# Stepwise mutation of a minibinder against MraZ

The target was the transcriptional regulator MraZ from Myxococcales.

Target sequence: MKGLFFVFRGLHEHLLDDKGRVAFPAGFRETLERLSGKDQFVLTQSLYEPCLVAITEEDFSMQAKKVRSLPASNPAVMEFKRVVIASSCVMSIDKVGRVSIPKELRAYAGLEREVVWAGVIDRIEFWSKARWDERTARRLQDTQTLEKLRNTLEGFGL

Starting binder sequence: GELEEKEEAFDAIVEALKRQIDAANIELLALKPKVDDREEAGIVDEKTEALIEQIEAVLQELDVLHGRADFYAFLRDQARALRAQ

A model of the two together, with the target as the first chain:
Amino acid sequence: MKGLFFVFRGLHEHLLDDKGRVAFPAGFRETLERLSGKDQFVLTQSLYEPCLVAITEEDFSMQAKKVRSLPASNPAVMEFKRVVIASSCVMSIDKVGRVSIPKELRAYAGLEREVVWAGVIDRIEFWSKARWDERTARRLQDTQTLEKLRNTLEGFGL
Amino acid sequence: GELEEKEEAFDAIVEALKRQIDAANIELLALKPKVDDREEAGIVDEKTEALIEQIEAVLQELDVLHGRADFYAFLRDQARALRAQ
Repeated sequence: MKGLFFVFRGLHEHLLDDKGRVAFPAGFRETLERLSGKDQFVLTQSLYEPCLVAITEEDFSMQAKKVRSLPASNPAVMEFKRVVIASSCVMSIDKVGRVSIPKELRAYAGLEREVVWAGVIDRIEFWSKARWDERTARRLQDTQTLEKLRNTLEGFGL
Repeated sequence: GELEEKEEAFDAIVEALKRQIDAANIELLALKPKVDDREEAGIVDEKTEALIEQIEAVLQELDVLHGRADFYAFLRDQARALRAQ
């Protein structure tokens, strides 16, 4: 792989406890340390999917810097600020490998007992298991969307 | 057919791995409060360290199990796609 030694990859199913804590995947923790040198990351709301997104503090800083340069009068820019920037939290991984998910982020993603961490190269998505499964099932049933996806990806050489 | 047998075999492996993942996650839920309880009581001794080491081992096992489940699910799906041809 060209220059991509440290990416987030794979699906990791875990259980959320009564206090809103969940195991952070050991491999993702290792990758996070190699990318950022820290046992910390930013957790925020996804604008496009009913899930949470985990990214490095550096990547979040880059996104915030970019958004600051955009026209504040644009409704989409303000929505991004409200949904993604305002909801963001720095997460620390404790000594037993858990992260504590704030109540409002749990409500946004509809988190229940069963959850999934999904590594998607430059970031991690964090989902309720139910929402993850529903999205996957819906995508497999939508043949028109699948055909459009195939055509687009072929244009990128995939 | 042979492709159907392969798909079924891979699917059986995925289901077995999912059961192991479930069991490991339940074990984590049982272990982590024990560390919390000992720390709240001010007990930081060799038994507390052993519990933390046990938790770390289960987390590493979960990583392995998830990776294997992903791999065999890919093989199952590949066999399924070939069978549909």

All structures, and all effects of mutations on binding, were computed rather than measured.

## Step 1: histidine 66 to asparagine

The histidine 66 to asparagine variant was dropped, as it was predicted to bind far worse. In the binder's second helix, His66 had packed against target His12 and Glu13, hydrogen bonding to His12 and the Glu13 backbone. The variant could not be placed reliably, so it could only be inferred that the smaller amide replaced the ring poorly.

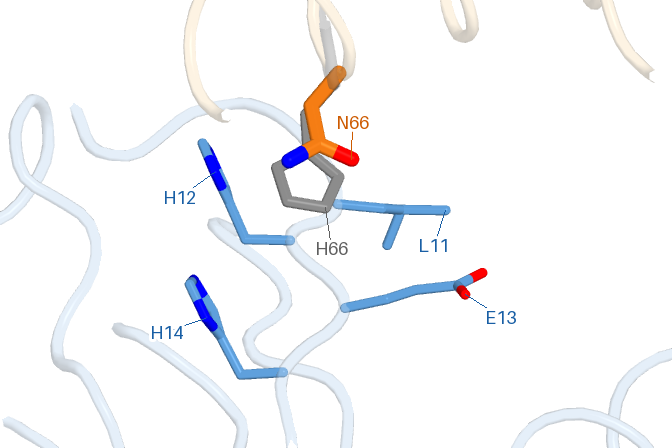
Histidine 66 to asparagine, overlaid on the parent pose near target His12 and Glu13, with the old side chain gray, the new one orange and target residues blue. In every panel, a dashed line is a polar contact in that particular model; the description keeps to bonds found in a majority of the models.

## Step 2: aspartate 22 to tyrosine

Predicted binding improved greatly after mutation of aspartate 22 to tyrosine, and this variant became the parent sequence. Asp22, in the binder's first helix, had sat near the like charge of target Glu13. Tyr22 instead rested against target Leu15, as binder Ile26 now did too. The gain probably reflected relief of repulsion, better burial of the leucine, or both.

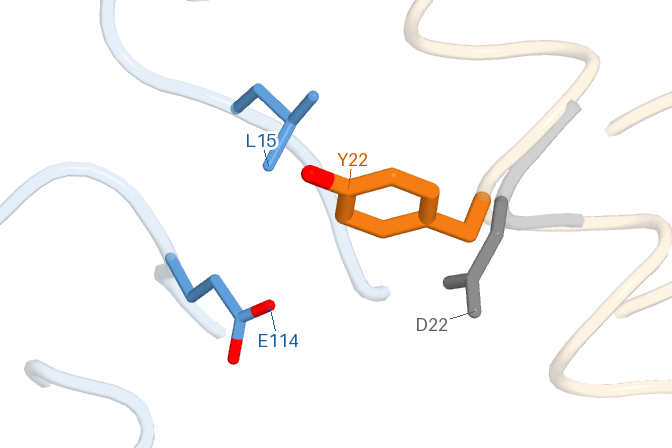
Aspartate 22 to tyrosine, with target Leu15 and Glu114.

## Step 3: histidine 66 to asparagine

In the Tyr22 background, histidine 66 to asparagine seemed to diminish predicted affinity sharply and was not kept. Asn66 still touched target His12 and bonded to the Glu13 backbone. It lacked the hydrogen bond to His12 and the packing against Glu13, which may explain the decline.

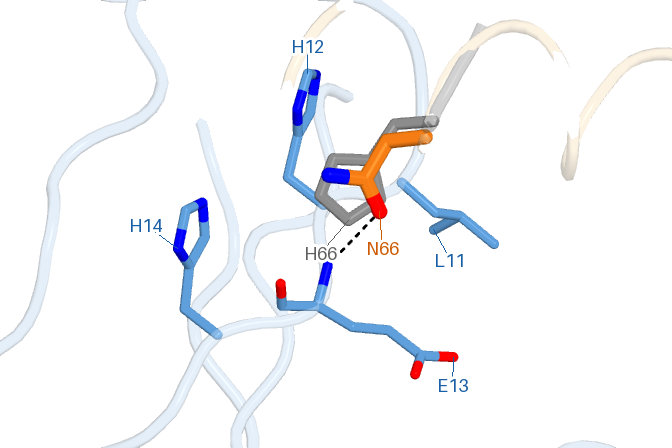
Histidine 66 to asparagine, with target Leu11 through His14.

## Step 4: tyrosine 22 to asparagine and aspartate 63 to glutamate

The variant combining tyrosine 22 to asparagine with aspartate 63 to glutamate was discarded, with far weaker modelled binding. Tyr22 had covered target Leu15, while Asp63, in the second helix, had contacted target Ala26 and hydrogen bonded to the Gly27 backbone. No dependable pose emerged. Either the missing ring or the longer acid could have been responsible.

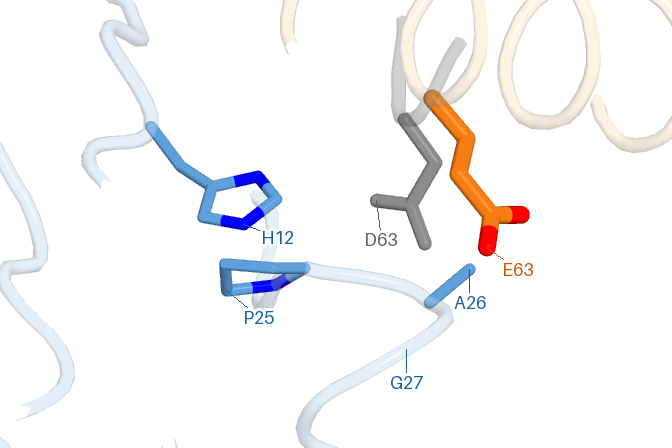
Aspartate 63 to glutamate, overlaid on the parent pose near target Ala26 and Gly27.

## Step 5: glutamate 39 to tyrosine and isoleucine 52 to leucine

Computed binding fell steeply after glutamate 39 to tyrosine and isoleucine 52 to leucine, so the parent sequence stood. Glu39, in the first helix, had formed a salt bridge with target Lys95. The variant adopted a different pose, with Tyr39 packing against and hydrogen bonding to target Arg113. Binder residue 52, in the second helix, now grazed target Leu15 and Arg113 instead of Lys95 and Val96. Losing the salt bridge may have let the binder shift, although neither mutation was tested alone.

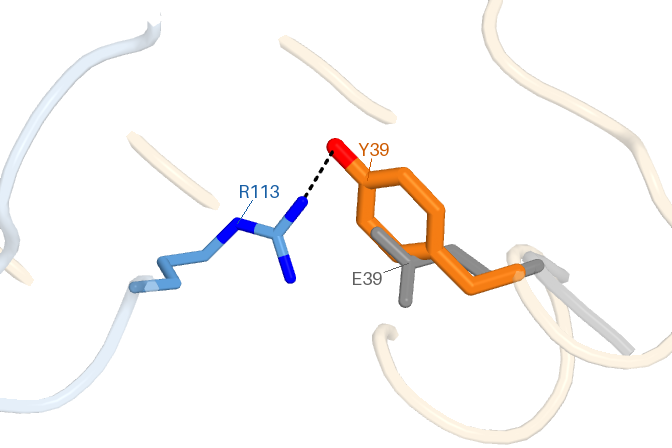
Glutamate 39 to tyrosine near target Arg113, with the parent binder overlaid on the new pose.

## Step 6: isoleucine 52 to leucine and glutamine 60 to methionine

Together, isoleucine 52 to leucine and glutamine 60 to methionine appeared to lower predicted affinity and were set aside. Leu52 packed against target Lys95, whereas Ile52 had only brushed Lys95 and Val96. Binder residue 60, further along the second helix, stayed in marginal contact with target Ala26. These contacts did not explain the loss.

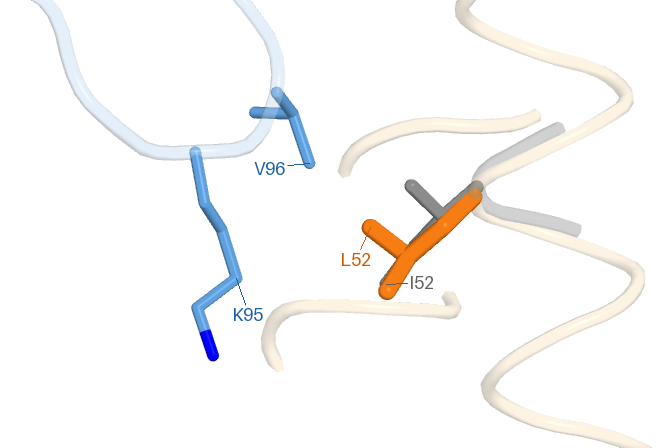
Isoleucine 52 to leucine, with target Lys95 and Val96.

## Step 7: tyrosine 22 to phenylalanine and aspartate 36 to glutamine

The variant carrying tyrosine 22 to phenylalanine and aspartate 36 to glutamine was rejected, being expected to bind much more weakly. Tyr22 had lain against target Leu15, and Asp36, in the first helix, had formed salt bridges with target Arg21 and Arg98. The variant's placement was uncertain. Phenylalanine keeps the ring whereas glutamine removes the charge, making position 36 the likelier, though unproven, cause.

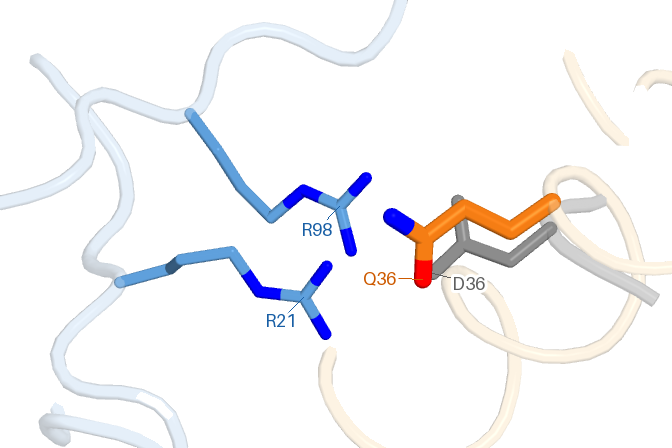
Aspartate 36 to glutamine, overlaid on the parent pose near target Arg21 and Arg98.

## Step 8: glutamate 49 to glutamine

Predicted binding was essentially unchanged after glutamate 49 to glutamine, and the parent sequence was retained. Neither side chain at this second-helix position made a persistent contact with the target, so its charge probably mattered little.

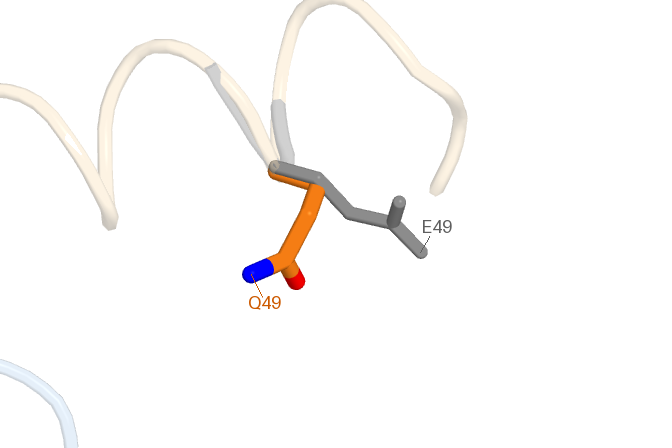
Glutamate 49 to glutamine, with no target residue near enough to be drawn.

## Step 9: isoleucine 55 to valine

Isoleucine 55 to valine seemed to weaken modelled affinity and was not carried forward. Both side chains reached from the second helix to target Val96, but valine, one carbon smaller, may have filled the space less well. Binder Lys32 also came near the like charge of target Arg98.

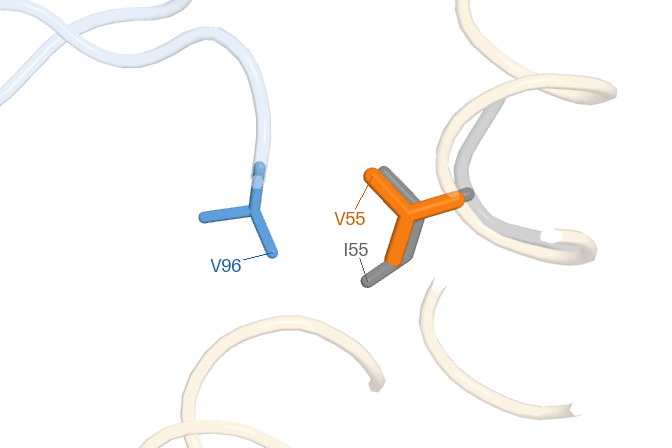
Isoleucine 55 to valine, with target Val96.

## Step 10: arginine 68 to glutamine

The arginine 68 to glutamine variant brought no clear gain or loss in predicted binding and was not adopted. Consistent with this, the position, in the second helix, had no lasting contact with the target before or after mutation.

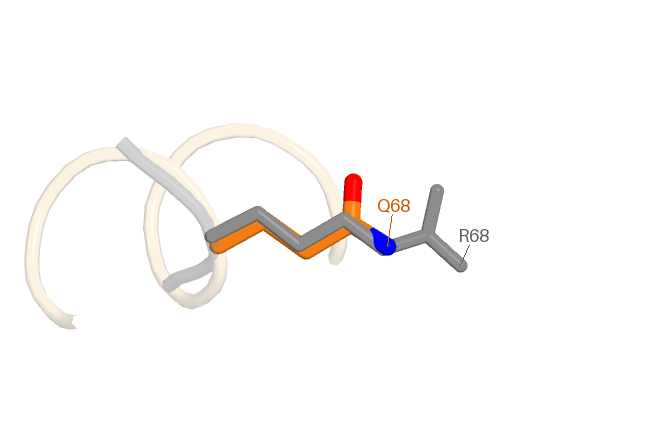
Arginine 68 to glutamine, with no target residue close enough to show.

## Step 11: leucine 28 to asparagine

Modelled binding was greatly reduced after leucine 28 to asparagine, and the leucine was kept. Leu28 had only skimmed target Ala23, and the variant had no reliable pose, so direct contacts offered little explanation. Asparagine is polar and a poor helix former, and may have unsettled the first helix.

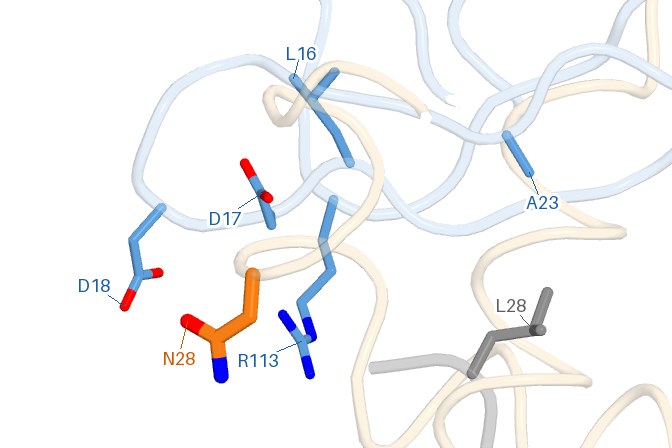
Leucine 28 to asparagine, overlaid on the parent pose near target Leu16, Asp17 and Ala23.

## Step 12: lysine 32 to tyrosine and histidine 66 to asparagine

Lysine 32 to tyrosine with histidine 66 to asparagine appeared to enhance predicted affinity, and both mutations entered the parent sequence. Like the lysine, Tyr32 in the first helix hydrogen bonded to the target Val96 backbone and packed against Val96 and Arg98, but it placed no positive charge beside that arginine. Asn66 contacted target Leu11 and His12 and kept the bond to the Glu13 backbone, though not the one to His12.

Elsewhere, binder Ile21 gained contact with target Glu13, and binder Ile52 with target Val96. Binder Leu29 and Val35 parted from target Asp17 and Val96, respectively. Because Asn66 alone had fared badly on the same parent in step 3, the gain presumably came from Tyr32, by itself or through the pairing.

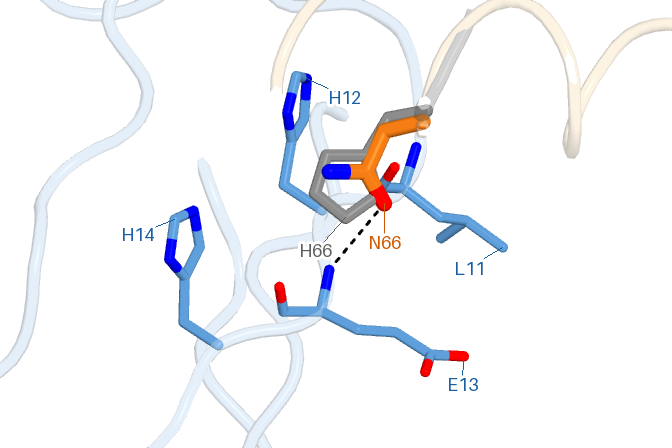
Histidine 66 to asparagine, with target Leu11, His12, Glu13 and His14.

## Step 13: glutamine 60 to arginine

The glutamine 60 to arginine variant was dropped, with far poorer computed binding. Gln60 had made only glancing contact with target Ala26, and no trustworthy pose was found with arginine. The contacts did not account for so large an effect, although a positive charge may have been unwelcome here.

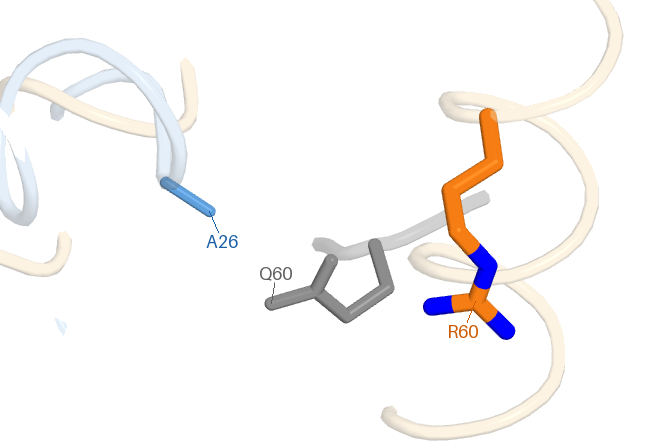
Glutamine 60 to arginine, overlaid on the parent pose near target Ala26.

## Step 14: asparagine 25 to phenylalanine and isoleucine 26 to phenylalanine

Predicted binding dropped sharply after asparagine 25 to phenylalanine and isoleucine 26 to phenylalanine, and neither was kept. In the first helix, Asn25 had hydrogen bonded to target His14 and the Glu13 backbone, and both binder residues had rested on target Leu15. The variant could not be positioned with confidence. A phenylalanine side chain cannot make those bonds, and the adjacent rings may have crowded the target strand.

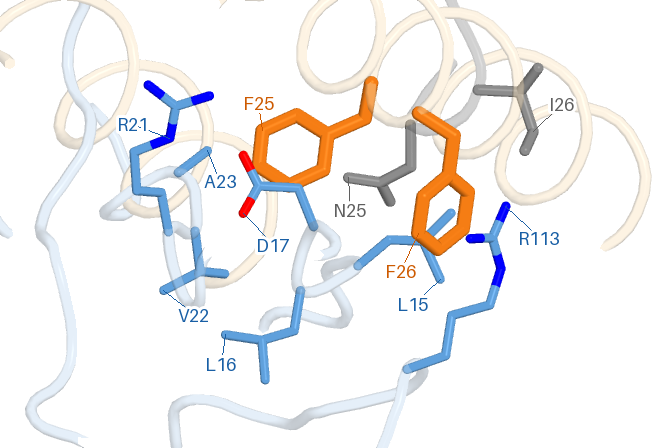
Asparagine 25 and isoleucine 26 to phenylalanine, overlaid on the parent pose near target Leu15, Asp17 and Ala23.

## Step 15: isoleucine 55 to tryptophan and leucine 59 to valine

Isoleucine 55 to tryptophan with leucine 59 to valine seemed to diminish computed affinity greatly, leaving the parent sequence in place. Trp55 packed against target Val96 and Arg98 and hydrogen bonded to the Val96 backbone. Val59 settled against target Ala26, which Leu59 had only grazed. Meanwhile, binder Tyr32 lost its hold on Val96 and met target Asp17 and Arg21 instead. The bulky indole may have displaced it, although a contribution from Val59 could not be excluded.

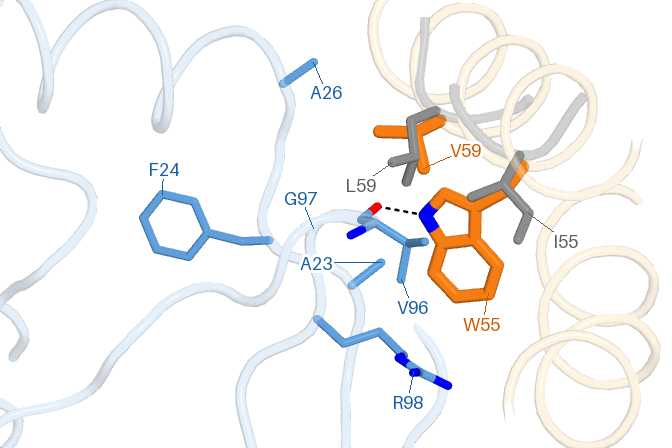
Isoleucine 55 to tryptophan and leucine 59 to valine, with target Ala26, Val96 and Arg98.

## Step 16: glutamate 56 to aspartate and glutamine 60 to valine

The variant with glutamate 56 to aspartate and glutamine 60 to valine was predicted to bind about as well as the parent sequence and was not adopted. The shorter second-helix side chains gave up faint contacts with target Lys95 and Ala26, respectively, which had apparently contributed little.

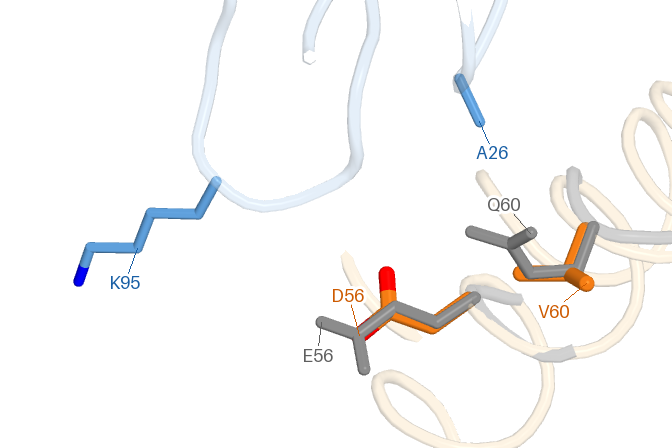
Glutamate 56 to aspartate and glutamine 60 to valine, with target Ala26 and Lys95.

## Step 17: leucine 62 to phenylalanine

Expected binding was much reduced after leucine 62 to phenylalanine, and the mutation was discarded. Leu62, in the second helix, had lain against target His14. The variant gave no convincing pose, perhaps because the larger, rigid ring did not fit there.

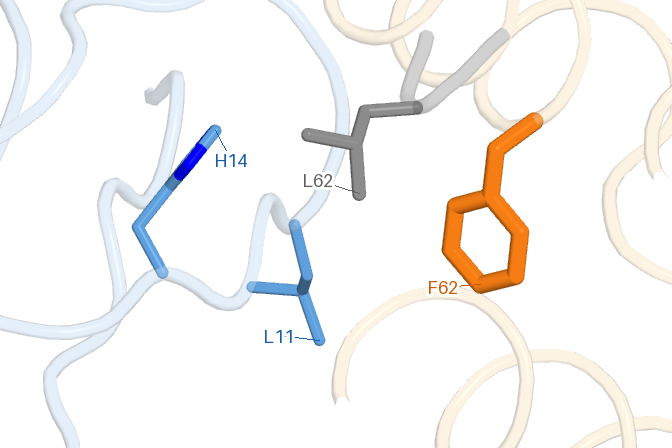
Leucine 62 to phenylalanine, overlaid on the parent pose near target Leu11 and His14.

## The resulting design

The best design carried aspartate 22 to tyrosine, lysine 32 to tyrosine and histidine 66 to asparagine. It was predicted to bind far better than the starting binder, through a confidently modelled interface.

Final binder sequence: GELEEKEEAFDAIVEALKRQIYAANIELLALYPKVDDREEAGIVDEKTEALIEQIEAVLQELDVLNGRADFYAFLRDQARALRAQ

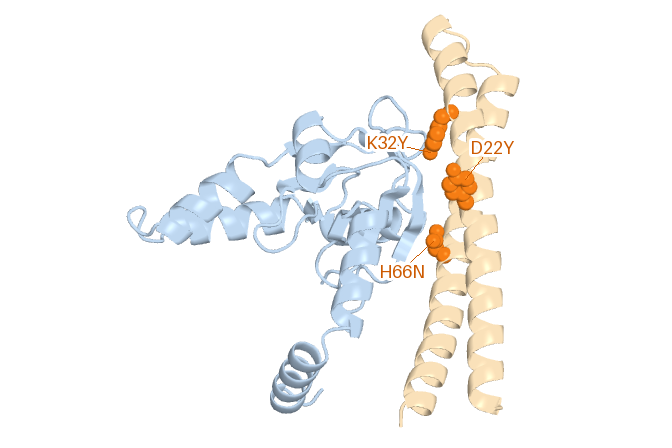
The final complex, with the target pale blue, the binder pale orange and side chains that differ from the start as orange spheres.

## What the predictions favored

The predictions favored two helices spanning the target's Leu11 to Leu15 strand and its Lys95 to Arg98 segment. Target Leu15 was best covered by aromatic or aliphatic side chains, supplied by binder Tyr22, Ile26 and Leu29, while binder Leu62 met target His14. Compact polar residues provided hydrogen bonds to the target backbone: binder Asn25 and Asn66 to Glu13, Asp70 to Leu11, and Asp63 to Ala26 and Gly27. Asparagine at binder position 66 was accepted only alongside Tyr32; without it, histidine was strongly preferred.

Around target Val96, the models favored tyrosine at binder position 32 and isoleucine at 52 and 55. Complementary charges completed the interface, pairing binder Asp36 with target Arg21 and Arg98, binder Glu39 with target Lys95, and binder Lys18 with target Glu13.

In the binder, single mutations argued against aspartate at 22, asparagine at 28, valine at 55, arginine at 60 and phenylalanine at 62. Paired mutations suggested, less firmly, keeping the acids at 36 and 39 and avoiding large rings at 25, 26 and 55. Positions 49 and 68 tolerated glutamine, and 56 and 60 tolerated shorter side chains, but sparse contact with the target did not guarantee that a position was free to change.